Reading a nanobody interface on a GAF domain, one substitution at a time

An arginine gives this binding site its character: a positive charge on a strand, with greasy side chains close by. It belongs to a GAF domain-containing protein from Sphingomonas, and the binder facing it is a nanobody, a single antibody domain that usually grips through three loops, CDR1 to CDR3.

Target sequence: MSPHPANEAQREQAVIRSGALHATGRAELQRVVDLACETFVAPMSSVSIVFRDWQYLIATKGMKAGVYRRSTSFCGHAIMAPDTTFCVPDATRDPRFAGNPVVTDGMELRFYAGAPIIDDHGLPLGTICVIDVEPREPISPSEAQCLETLAADIMAIFHRHALVPTGEPV
Starting nanobody: QVQLAESGGGLVQPGGSLRLSCSASGGIGGIAIMGWYRQAPGKQRELVASIFEGLFVATNYADSVKGRFTISRDNVEKRVYLEMNNLKPEDTAVYYCNAIDPYGEYWGQGTQVTVSS

Predicted structure:
Amino acid sequence: MSPHPANEAQREQAVIRSGALHATGRAELQRVVDLACETFVAPMSSVSIVFRDWQYLIATKGMKAGVYRRSTSFCGHAIMAPDTTFCVPDATRDPRFAGNPVVTDGMELRFYAGAPIIDDHGLPLGTICVIDVEPREPISPSEAQCLETLAADIMAIFHRHALVPTGEPV
Amino acid sequence: QVQLAESGGGLVQPGGSLRLSCSASGGIGGIAIMGWYRQAPGKQRELVASIFEGLFVATNYADSVKGRFTISRDNVEKRVYLEMNNLKPEDTAVYYCNAIDPYGEYWGQGTQVTVSS
């Protein structure tokens, strides 16, 4: 079961304010997951938004978009350390995930690397991730930087498509 | 601010049916998440059903209502509905419409559903 961060109420409001759940910018988000698959030579990628008990896969490559339970998610773990890219090199050897349905059946996930999507206040909304059915070496610092750059690009997409808050007159 | 208006609550016998309806000021266009929560006396408010209509359409249900309740969204009538069939006394609660847009989360005033045995 994935943990909840201490600031969960603030994080929920950040997700709402971001507009991420309204899926604006669909073509731009699709380009990000396509680029992630190409860059990492990975069969699967997703942009996943964590909200309450669910993860919303709002853009995907090589996997189904949809709404899935947060409790069995990898991204629910990834958002717990918002300053770092979360990496599981072989999910069958990780006690947190070895019994997970996406590892033991269905997708047969082995490798996961996901960078948290961080808002202007340091609050993680979800992740951009790459996934493989084969184990890999732990993600390198340069590979982590790549995912973190894609996460920042996603946040910029959300900013461009969110309803802009009224600023105070100068 | 979005204001939500519920209708369709009432008193019904066990095994009966009700249809709840919810509308939003300014319409439901641009609202990707709408749903129904309920709160019985002495209990926490709980999700009953939600409908996500963004890049794709998805519905979620509480386990206690699966197969009996159906959430739907009608973009022509600009409403969200909860069809409640085979009602049980444990379904008795105040039912609240819920909506989430980029500016915030909104709640209706609630409508009472009473299933008397």
């Amino acid at each position: 079961m994935s943990p909840h961060p201490a600031n969960e109420a603030q994080r929920e409001q950040a997700v709402i304010r971001s507009g991420a759940l309204h899926a604006t910018g669909r073509a731009e988000l699709q380009r990000v997951v396509d680029l992630a698959c190409e860059t990492f030579v990975a069969p699967m990628s997703s942009v996943s938004i964590v909200f309450r008990d669910w993860q919303y896969l709002i853009a995907t490559k090589g996997m189904k978009a949809g709404v899935y339970r947060r409790s069995t998610s990898f991204c629910g773990h990834a958002i717990m350390a918002p300053d770092t890219t979360f990496c599981v090199p072989d999910a069958t050897r990780d006690p947190r995930f070895a019994g997970n349905p996406v590892v033991t059946d269905g997708m047969e996930l082995r490798f996961y690397a996901g960078a948290p999507i961080i808002d202007d206040h340091g609050l993680p909304l979800g992740t951009i991730c790459v996934i493989d059915v084969e184990p890999r070496e732990p993600i390198s610092p340069s590979e982590a930087q790549c995912l973190e750059t894609l996460a920042a690009d996603i946040m910029a997409i959300f900013h461009r498509h969110a309803l802009v808050p009224t600023g105070e007159p100068v | 601010q979005v204001q939500l208006a519920e209708s369709g609550g009432g008193l019904v016998q066990p095994g009966g049916s009700l249809r709840l309806s919810c509308s939003a000021s300014g319409g439901i266009g641009g609202i990707a998440i709408m749903g129904w929560y309920r709160q019985a006396p002495g209990k926490q408010r709980e999700l009953v059903a939600s409908i996500f209509e963004g890049l794709f359409v998805a519905t979620n249900y509480a386990d206690s209502v699966k197969g009996r309740f159906t959430i739907s969204r009608d973009n022509v009538e600009k409403r969200v509905y909860l069809e409640m069939n085979n009602l049980k006394p444990e379904d008795t609660a105040v039912y609240y419409c819920n909506a989430i847009d980029p500016y915030g989360e909104y709640w209706g005033q609630g409508t009472q559903v009473t299933v008397s045995s």

Numbering runs sequentially along each chain, so nanobody positions may differ from antibody schemes. The arginine is target R52. In the starting model, binder E105 forms a salt bridge with it and Y37 a hydrogen bond. Around it, binder I33, F52 and I100 cover target I16, L21, F51 and Y56, F56 lies on A65, G66 and V67, and several loop residues meet H22. Both the structures and the binding outcomes here are computed, and no experiment has tested them.

Each variant below is compared with the working design, the best one so far.

1. Problem: Gain, loss or no change from Y103F? Binder Y103 sits in CDR3 and makes no steady contact with the target. The substitution removes only its hydroxyl. Solution: A large loss, by prediction. The model finds no dependable pose for F103, and the working design stands. The contacts don't explain so strong an effect from so small an edit.

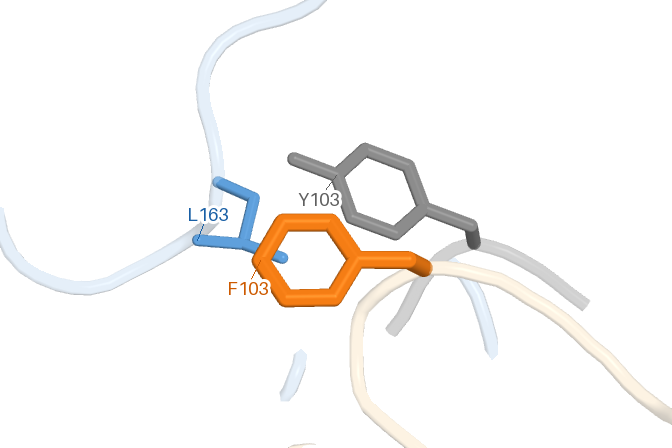
Y103F, laid onto the earlier pose, with the old side chain gray, the new one orange and target L163 blue. Dashes in these pictures mark polar contacts in a single prediction; the text follows the consensus of the predictions, so the two can differ.

2. Problem: Should F56I be considered a gain-of-binding variant? Binder F56, in CDR2, lies against target A65, G66 and V67. Solution: No, it is predicted to lose binding, and the working design is kept. No trustworthy placement emerges for I56. Isoleucine is still greasy but lacks the flat aromatic ring, which probably covers this patch better.

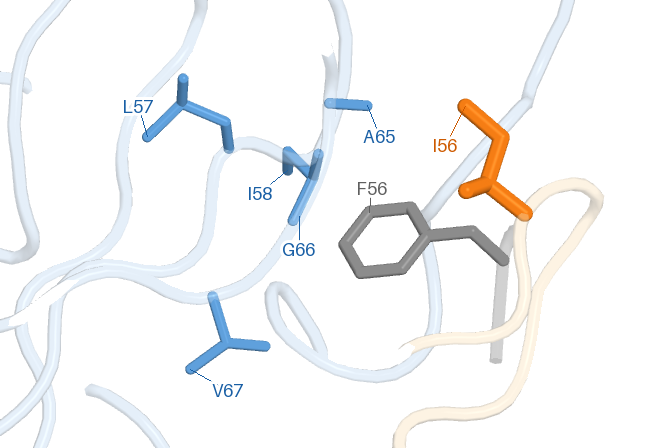
F56I beside target L57, I58, A65, G66 and V67.

3. Problem: I would be grateful to learn whether the Y103R variant is expected to keep, gain or lose binding to the target. The same CDR3 tyrosine, without a steady partner, now becomes a long, positively charged side chain. Solution: Likely to lose binding, and by a wide margin. The pose is again unreliable, so the working design is unchanged. With no clear contact before or after, the cause stays open.

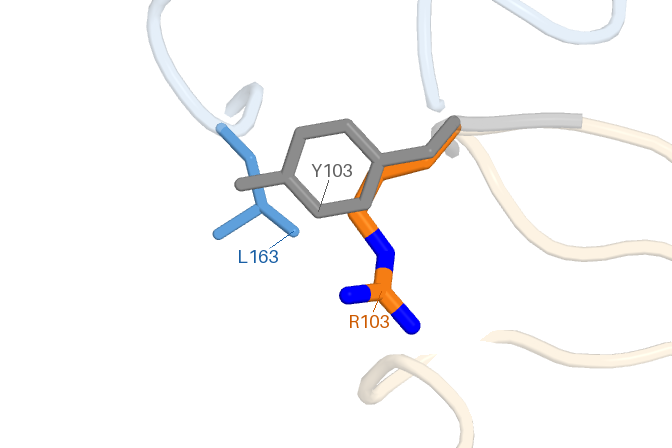
Y103R, laid onto the earlier pose, near target L163.

4. Problem: Gain, loss or no change from I33R? Binder I33, in CDR1, nestles against target L21 and Y56. Solution: A large predicted loss, with no pose to rely on, and the working design remains. A likely reason is that arginine brings a positive charge to a greasy spot, with target R52 nearby.

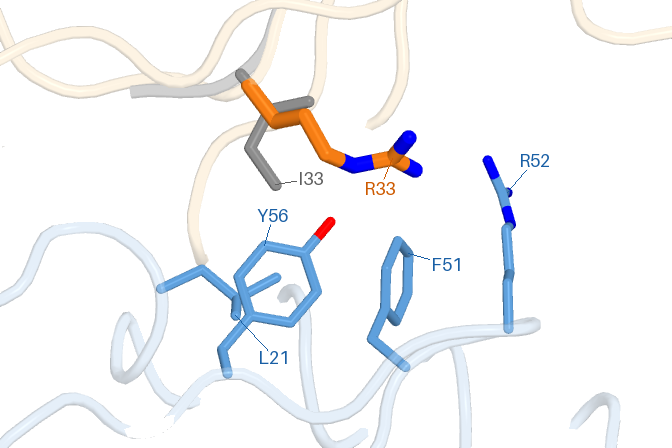
I33R, laid onto the earlier pose, with target L21, F51, R52 and Y56.

5. Problem: Should F52K/I100L/E105D be considered a gain-of-binding variant? In CDR2, F52 touches target L21 and Y56. In CDR3, I100 covers I16 and F51 and its backbone hydrogen-bonds to H22, while E105 forms the salt bridge with R52. Solution: No, the prediction is a heavy loss, and the working design holds. None of the three new residues is placed reliably. Lysine puts a charge where an aromatic ring sat, but with three edits at once, the blame can't be assigned.

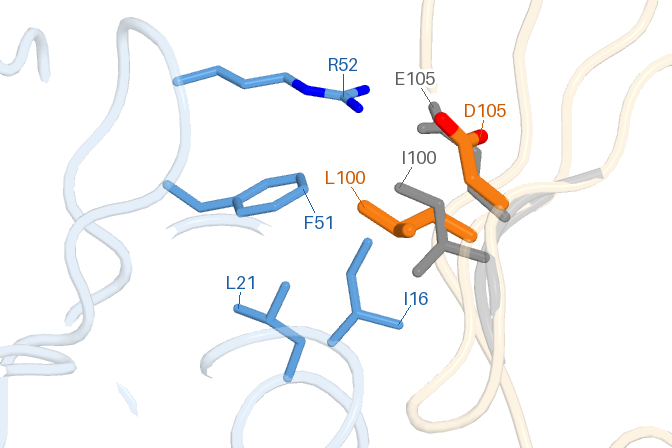
I100L and E105D, laid onto the earlier pose, with target I16, L21, F51 and R52.

6. Problem: I would be grateful to learn whether the F52G/L55Y/D101S variant is expected to keep, gain or lose binding to the target. F52 touches target L21 and Y56, its CDR2 neighbor L55 leans on R26, and D101 in CDR3 only grazes I16 and H22. Solution: Likely to lose binding, so the working design carries on. The modeled pose is too uncertain to read. Glycine gives up all of the F52 side chain, a plausible contributor, though the trial doesn't isolate it.

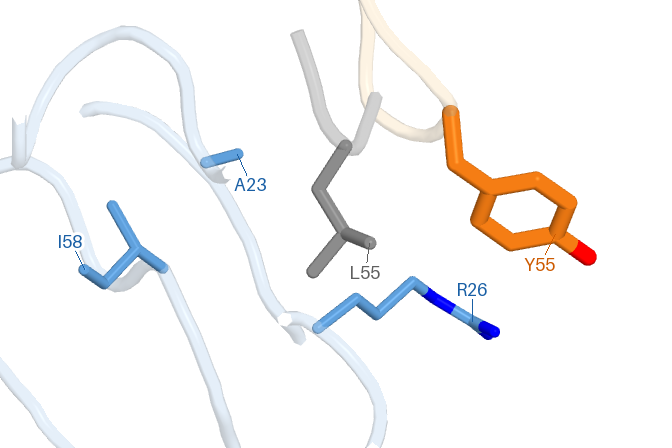
L55Y, laid onto the earlier pose, with target A23, R26 and I58.

7. Problem: Gain, loss or no change from P102E? Binder P102, in CDR3, rests on target H22. Solution: A large predicted gain, and P102E joins the working design. E102 still rests on H22. Elsewhere F52 and L55 pick up T24, L55 with a backbone hydrogen bond as well, while F52 lets go of L21, L55 of R26 and F56 of V67. An acidic side chain may simply suit a histidine, which can carry positive charge, better than proline does.

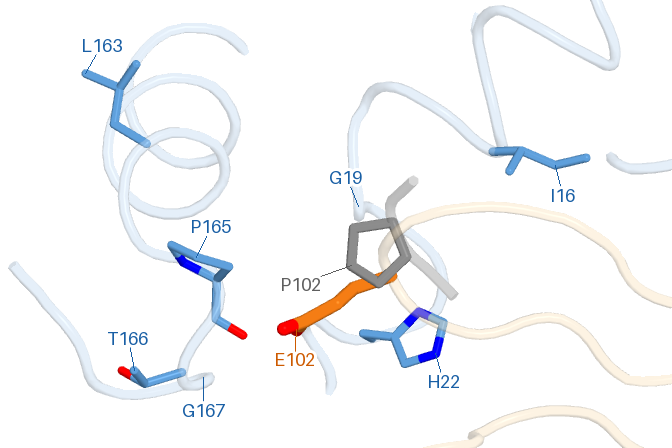
P102E with target I16, G19, H22, L163, P165, T166 and G167.

8. Problem: Should A32Q/E102Q/E105V be considered a gain-of-binding variant? A32, in CDR1, touches target H22 and hydrogen-bonds to it through its backbone. E102 rests on the same histidine, and E105 pairs with R52. Solution: No, it is predicted to lose binding badly, and the working design stays. The model commits to no pose. The variant strips two negative charges from CDR3, including R52's partner, but the three effects can't be separated.

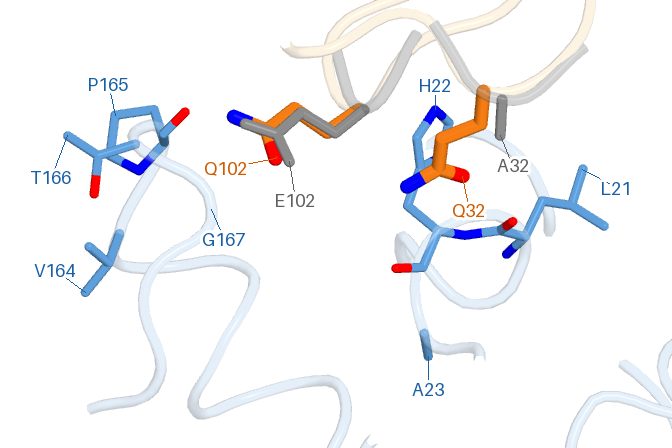
A32Q and E102Q, laid onto the earlier pose, with target L21, H22, A23, V164, P165, T166 and G167.

9. Problem: I would be grateful to learn whether the G30S variant is expected to keep, gain or lose binding to the target. Binder G30, in CDR1, now has only slight contact with target H22. Solution: Likely to lose binding, so glycine remains in the working design. S30 gains a backbone hydrogen bond to H22, A32 reaches L21, and the backbone of Y61 bonds to R69. But A32 and I100 both lose their backbone bonds to H22, and I33 leaves L21. That trade may explain the loss.

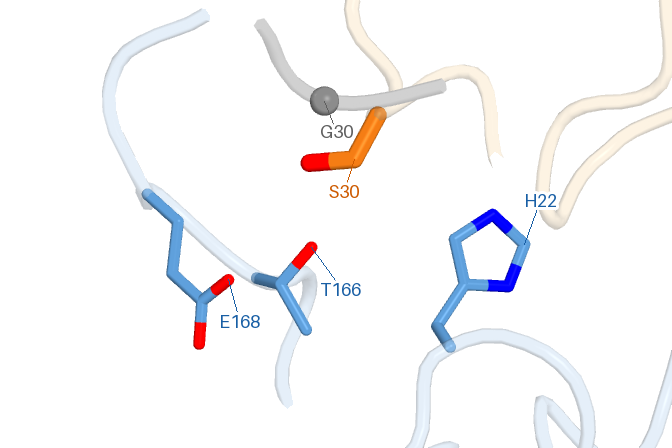
G30S with target H22, T166 and E168.

10. Problem: Gain, loss or no change from G30S/L55G/Y103R? G30 grazes target H22, L55 touches T24 and G25 with a backbone hydrogen bond to T24, and Y103 now lies on P165. Solution: A predicted gain, and all three substitutions enter the working design. S30 makes its backbone bond to H22, while G55 and R103 keep only light contact, with T24 and with P165 and T166. A32 gains L21 but loses its backbone bond to H22, I33 trades L21 for F51, and F52 leaves T24. G30S alone was predicted to hurt this same background, so the benefit depends on the company it keeps, and no single edit earns the credit.

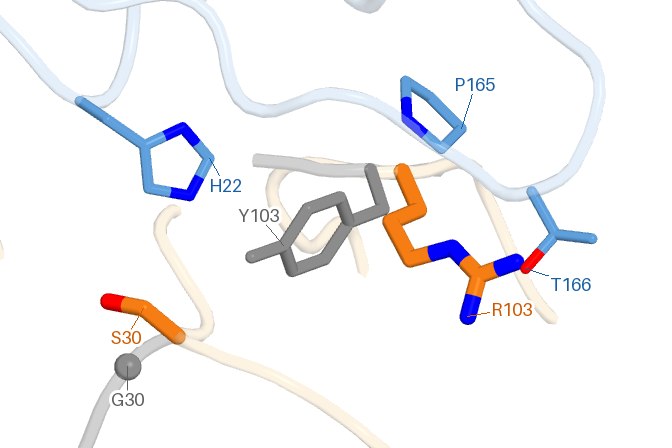
G30S and Y103R with target H22, P165 and T166.

11. Problem: Should F52N be considered a gain-of-binding variant? Binder F52, in CDR2, lies on target Y56. Solution: No, a severe loss is predicted, and F52 stays in the working design. N52 only brushes L21 and Y56, and the whole pose shifts: I33 swaps F51 for V67, F56 leaves G66 and A58 leaves V67. Asparagine is small and polar, probably a poor stand-in for an aromatic ring here.

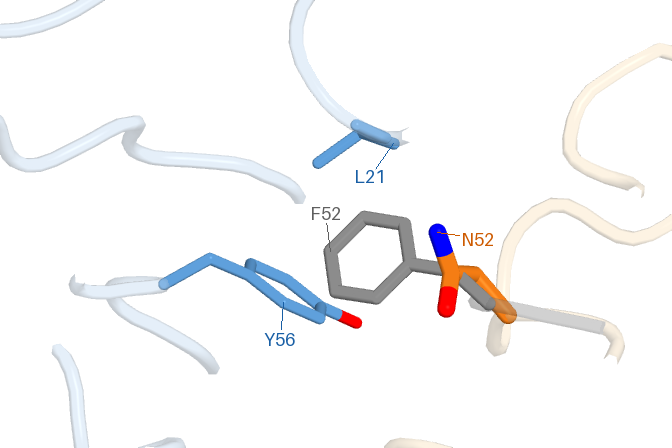
F52N with target L21 and Y56, the old binder laid onto the new pose.

12. Problem: I would be grateful to learn whether the A32V variant is expected to keep, gain or lose binding to the target. Binder A32, in CDR1, touches target L21 and H22. Solution: Likely to gain binding, and V32 enters the working design. It meets the same two residues, while F52 adds contacts with L21 and T24. Valine's extra greasy bulk probably fills the space beside L21 better.

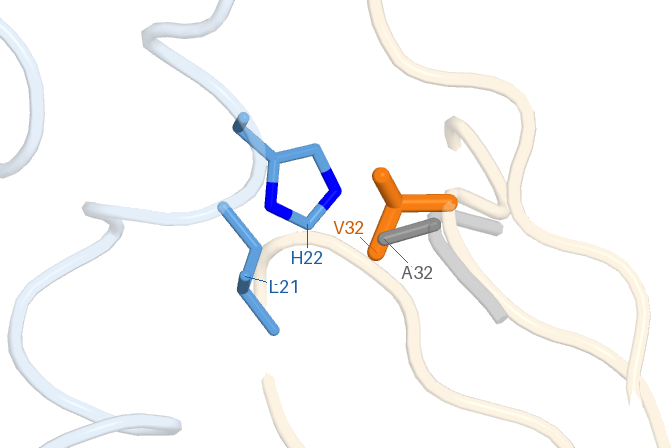
A32V with target L21 and H22.

13. Problem: Gain, loss or no change from G54D? Binder G54, in CDR2, offers target T24 a backbone hydrogen bond. Solution: A large predicted loss, so the working design keeps its glycine. On paper the contacts improve: D54 keeps the backbone bond, adds side-chain hydrogen bonds to T24 and touches H22, and E102 reaches L163. Only I100's contact with I16 disappears. The contacts don't account for the result, a reminder that more bonds need not mean better predicted binding.

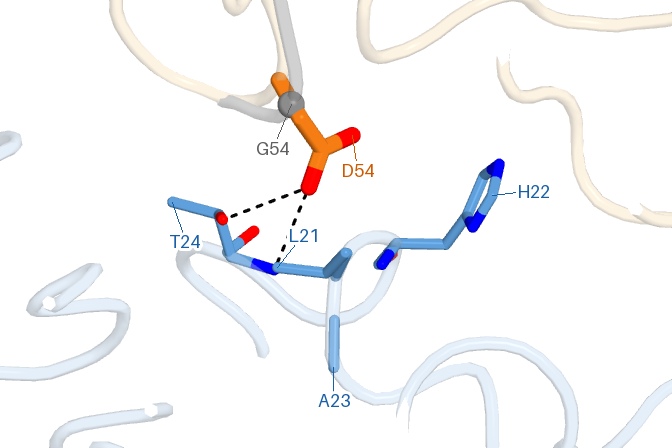
G54D with target L21, H22, A23 and T24.

14. Problem: Should E105L be considered a gain-of-binding variant? Binder E105, in CDR3, touches target I16 and holds the salt bridge with R52. Solution: No, it is predicted to lose binding by a large margin, and the working design is untouched. L105 has no credible pose. Leucine can't pair with R52's charge, the likeliest reason.

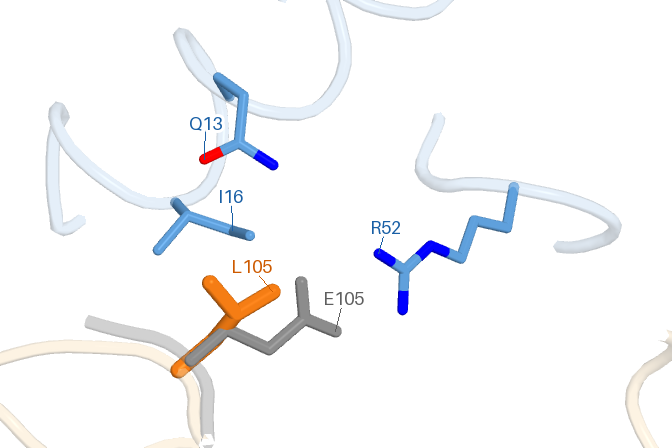
E105L, laid onto the earlier pose, with target Q13, I16 and R52.

15. Problem: I would be grateful to learn whether the S30N variant is expected to keep, gain or lose binding to the target. Binder S30, in CDR1, bonds to target H22 through its backbone. Solution: Likely to keep it, with no real change, so serine stays in the working design. N30 makes the same backbone bond, which may be why exchanging one polar side chain for another matters little.

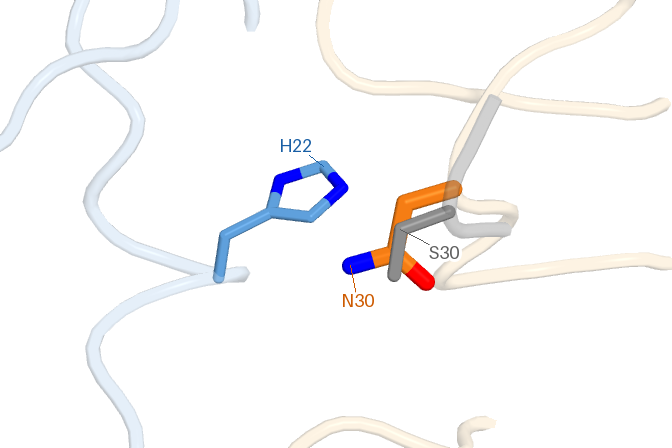
S30N with target H22.

16. Problem: Gain, loss or no change from V32Y/F56V/E105Q? V32 touches target L21 and H22, F56 covers T24, A65, G66 and V67, and E105 touches I16 and pairs with R52. Solution: A large predicted loss, and the working design survives intact. No pose is dependable. Glutamine lacks the charge to pair with R52 and valine lacks F56's ring, but the shares can't be divided.

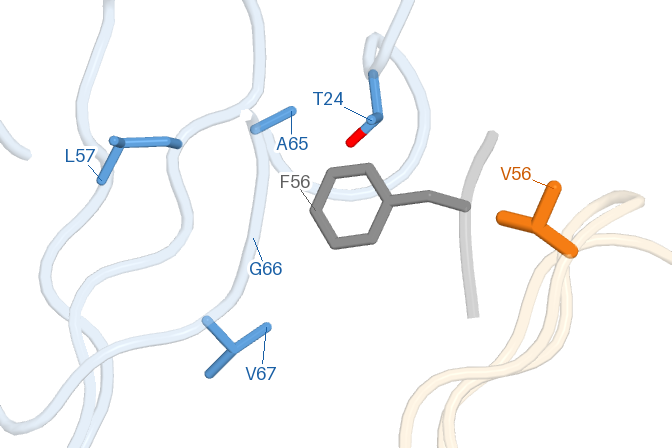
F56V, laid onto the earlier pose, with target T24, L57, A65, G66 and V67.

17. Problem: Should I100V be considered a gain-of-binding variant? Binder I100, in CDR3, packs against target I16 and F51. Solution: No, predicted binding is neutral, and the working design keeps isoleucine. V100 holds both contacts. N98 gains a hydrogen bond to R52 and E105 one to Q13, while F52 leaves T24 and E102 loses a backbone bond to H22. Valine is similar enough in shape and greasiness to serve.

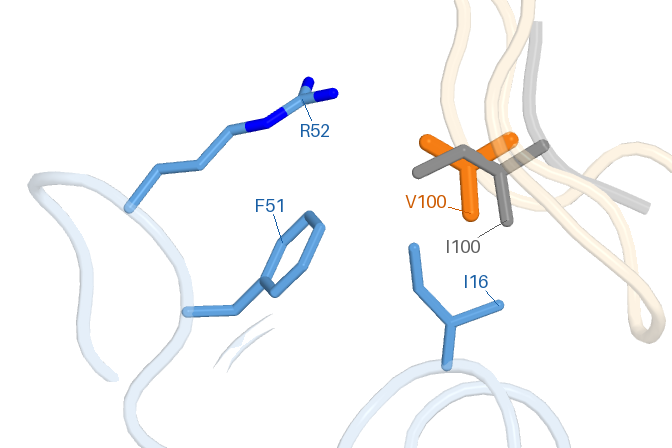
I100V with target I16, F51 and R52.

18. Problem: I would be grateful to learn whether the F56R variant is expected to keep, gain or lose binding to the target. F56 still covers target T24, A65, G66 and V67. Solution: Likely to lose binding, and heavily, so the working design keeps phenylalanine. R56 ends up near K64, positive beside positive, while Y37 loses its hydrogen bond to R52 and I100 its contact with I16. Like charges and the missing ring both plausibly hurt.

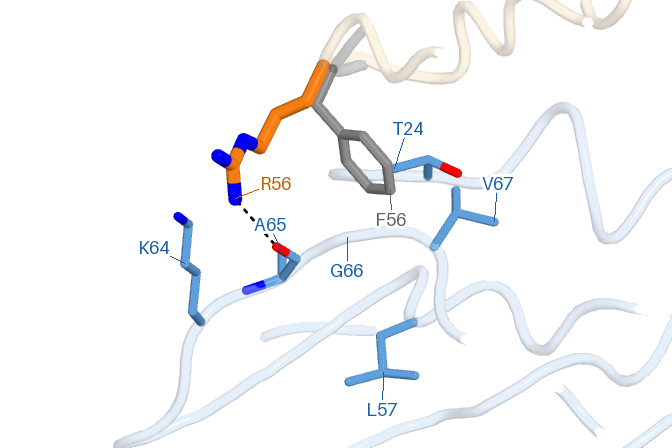
F56R with target T24, L57, K64, A65, G66 and V67.

The overall best is therefore the variant reached with A32V, which also carries P102E and G30S/L55G/Y103R. It is predicted to bind far better than the start.

Final nanobody: QVQLAESGGGLVQPGGSLRLSCSASGGIGSIVIMGWYRQAPGKQRELVASIFEGGFVATNYADSVKGRFTISRDNVEKRVYLEMNNLKPEDTAVYYCNAIDERGEYWGQGTQVTVSS

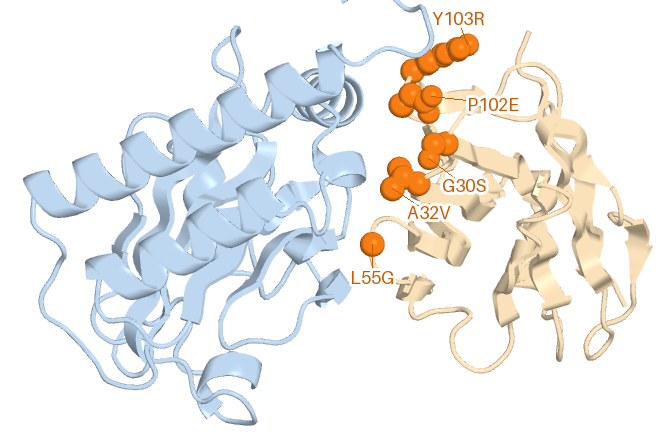
The whole final complex, target pale blue and binder pale orange, with side chains that differ from the start as orange spheres.

What does this target want from a binder? The predictions favor a greasy core with charge at chosen points. Positions 52 and 56 call for phenylalanine: asparagine at 52, and isoleucine or arginine at 56, each failed alone. Position 33 favors a greasy residue over arginine, and 100 accepts isoleucine or valine against I16 and F51. At 32, valine beats alanine beside L21 and H22.

Position 105 needs an acid for R52. Glutamate serves, leucine fails alone, and aspartate was tried only in company. Glutamate at 102 is strongly favored over proline near H22. Glycine is preferred to aspartate at 54, for reasons the contacts don't show. Position 30 takes serine or asparagine in the final background, though serine did not help earlier. Position 103 is unsettled: phenylalanine and arginine both failed in the starting design, yet arginine belongs to a later successful combination.

Above all, the predictions advise against placing positive charge near R52 and K64, shrinking the CDR2 aromatics, or leaving R52 without its acidic partner.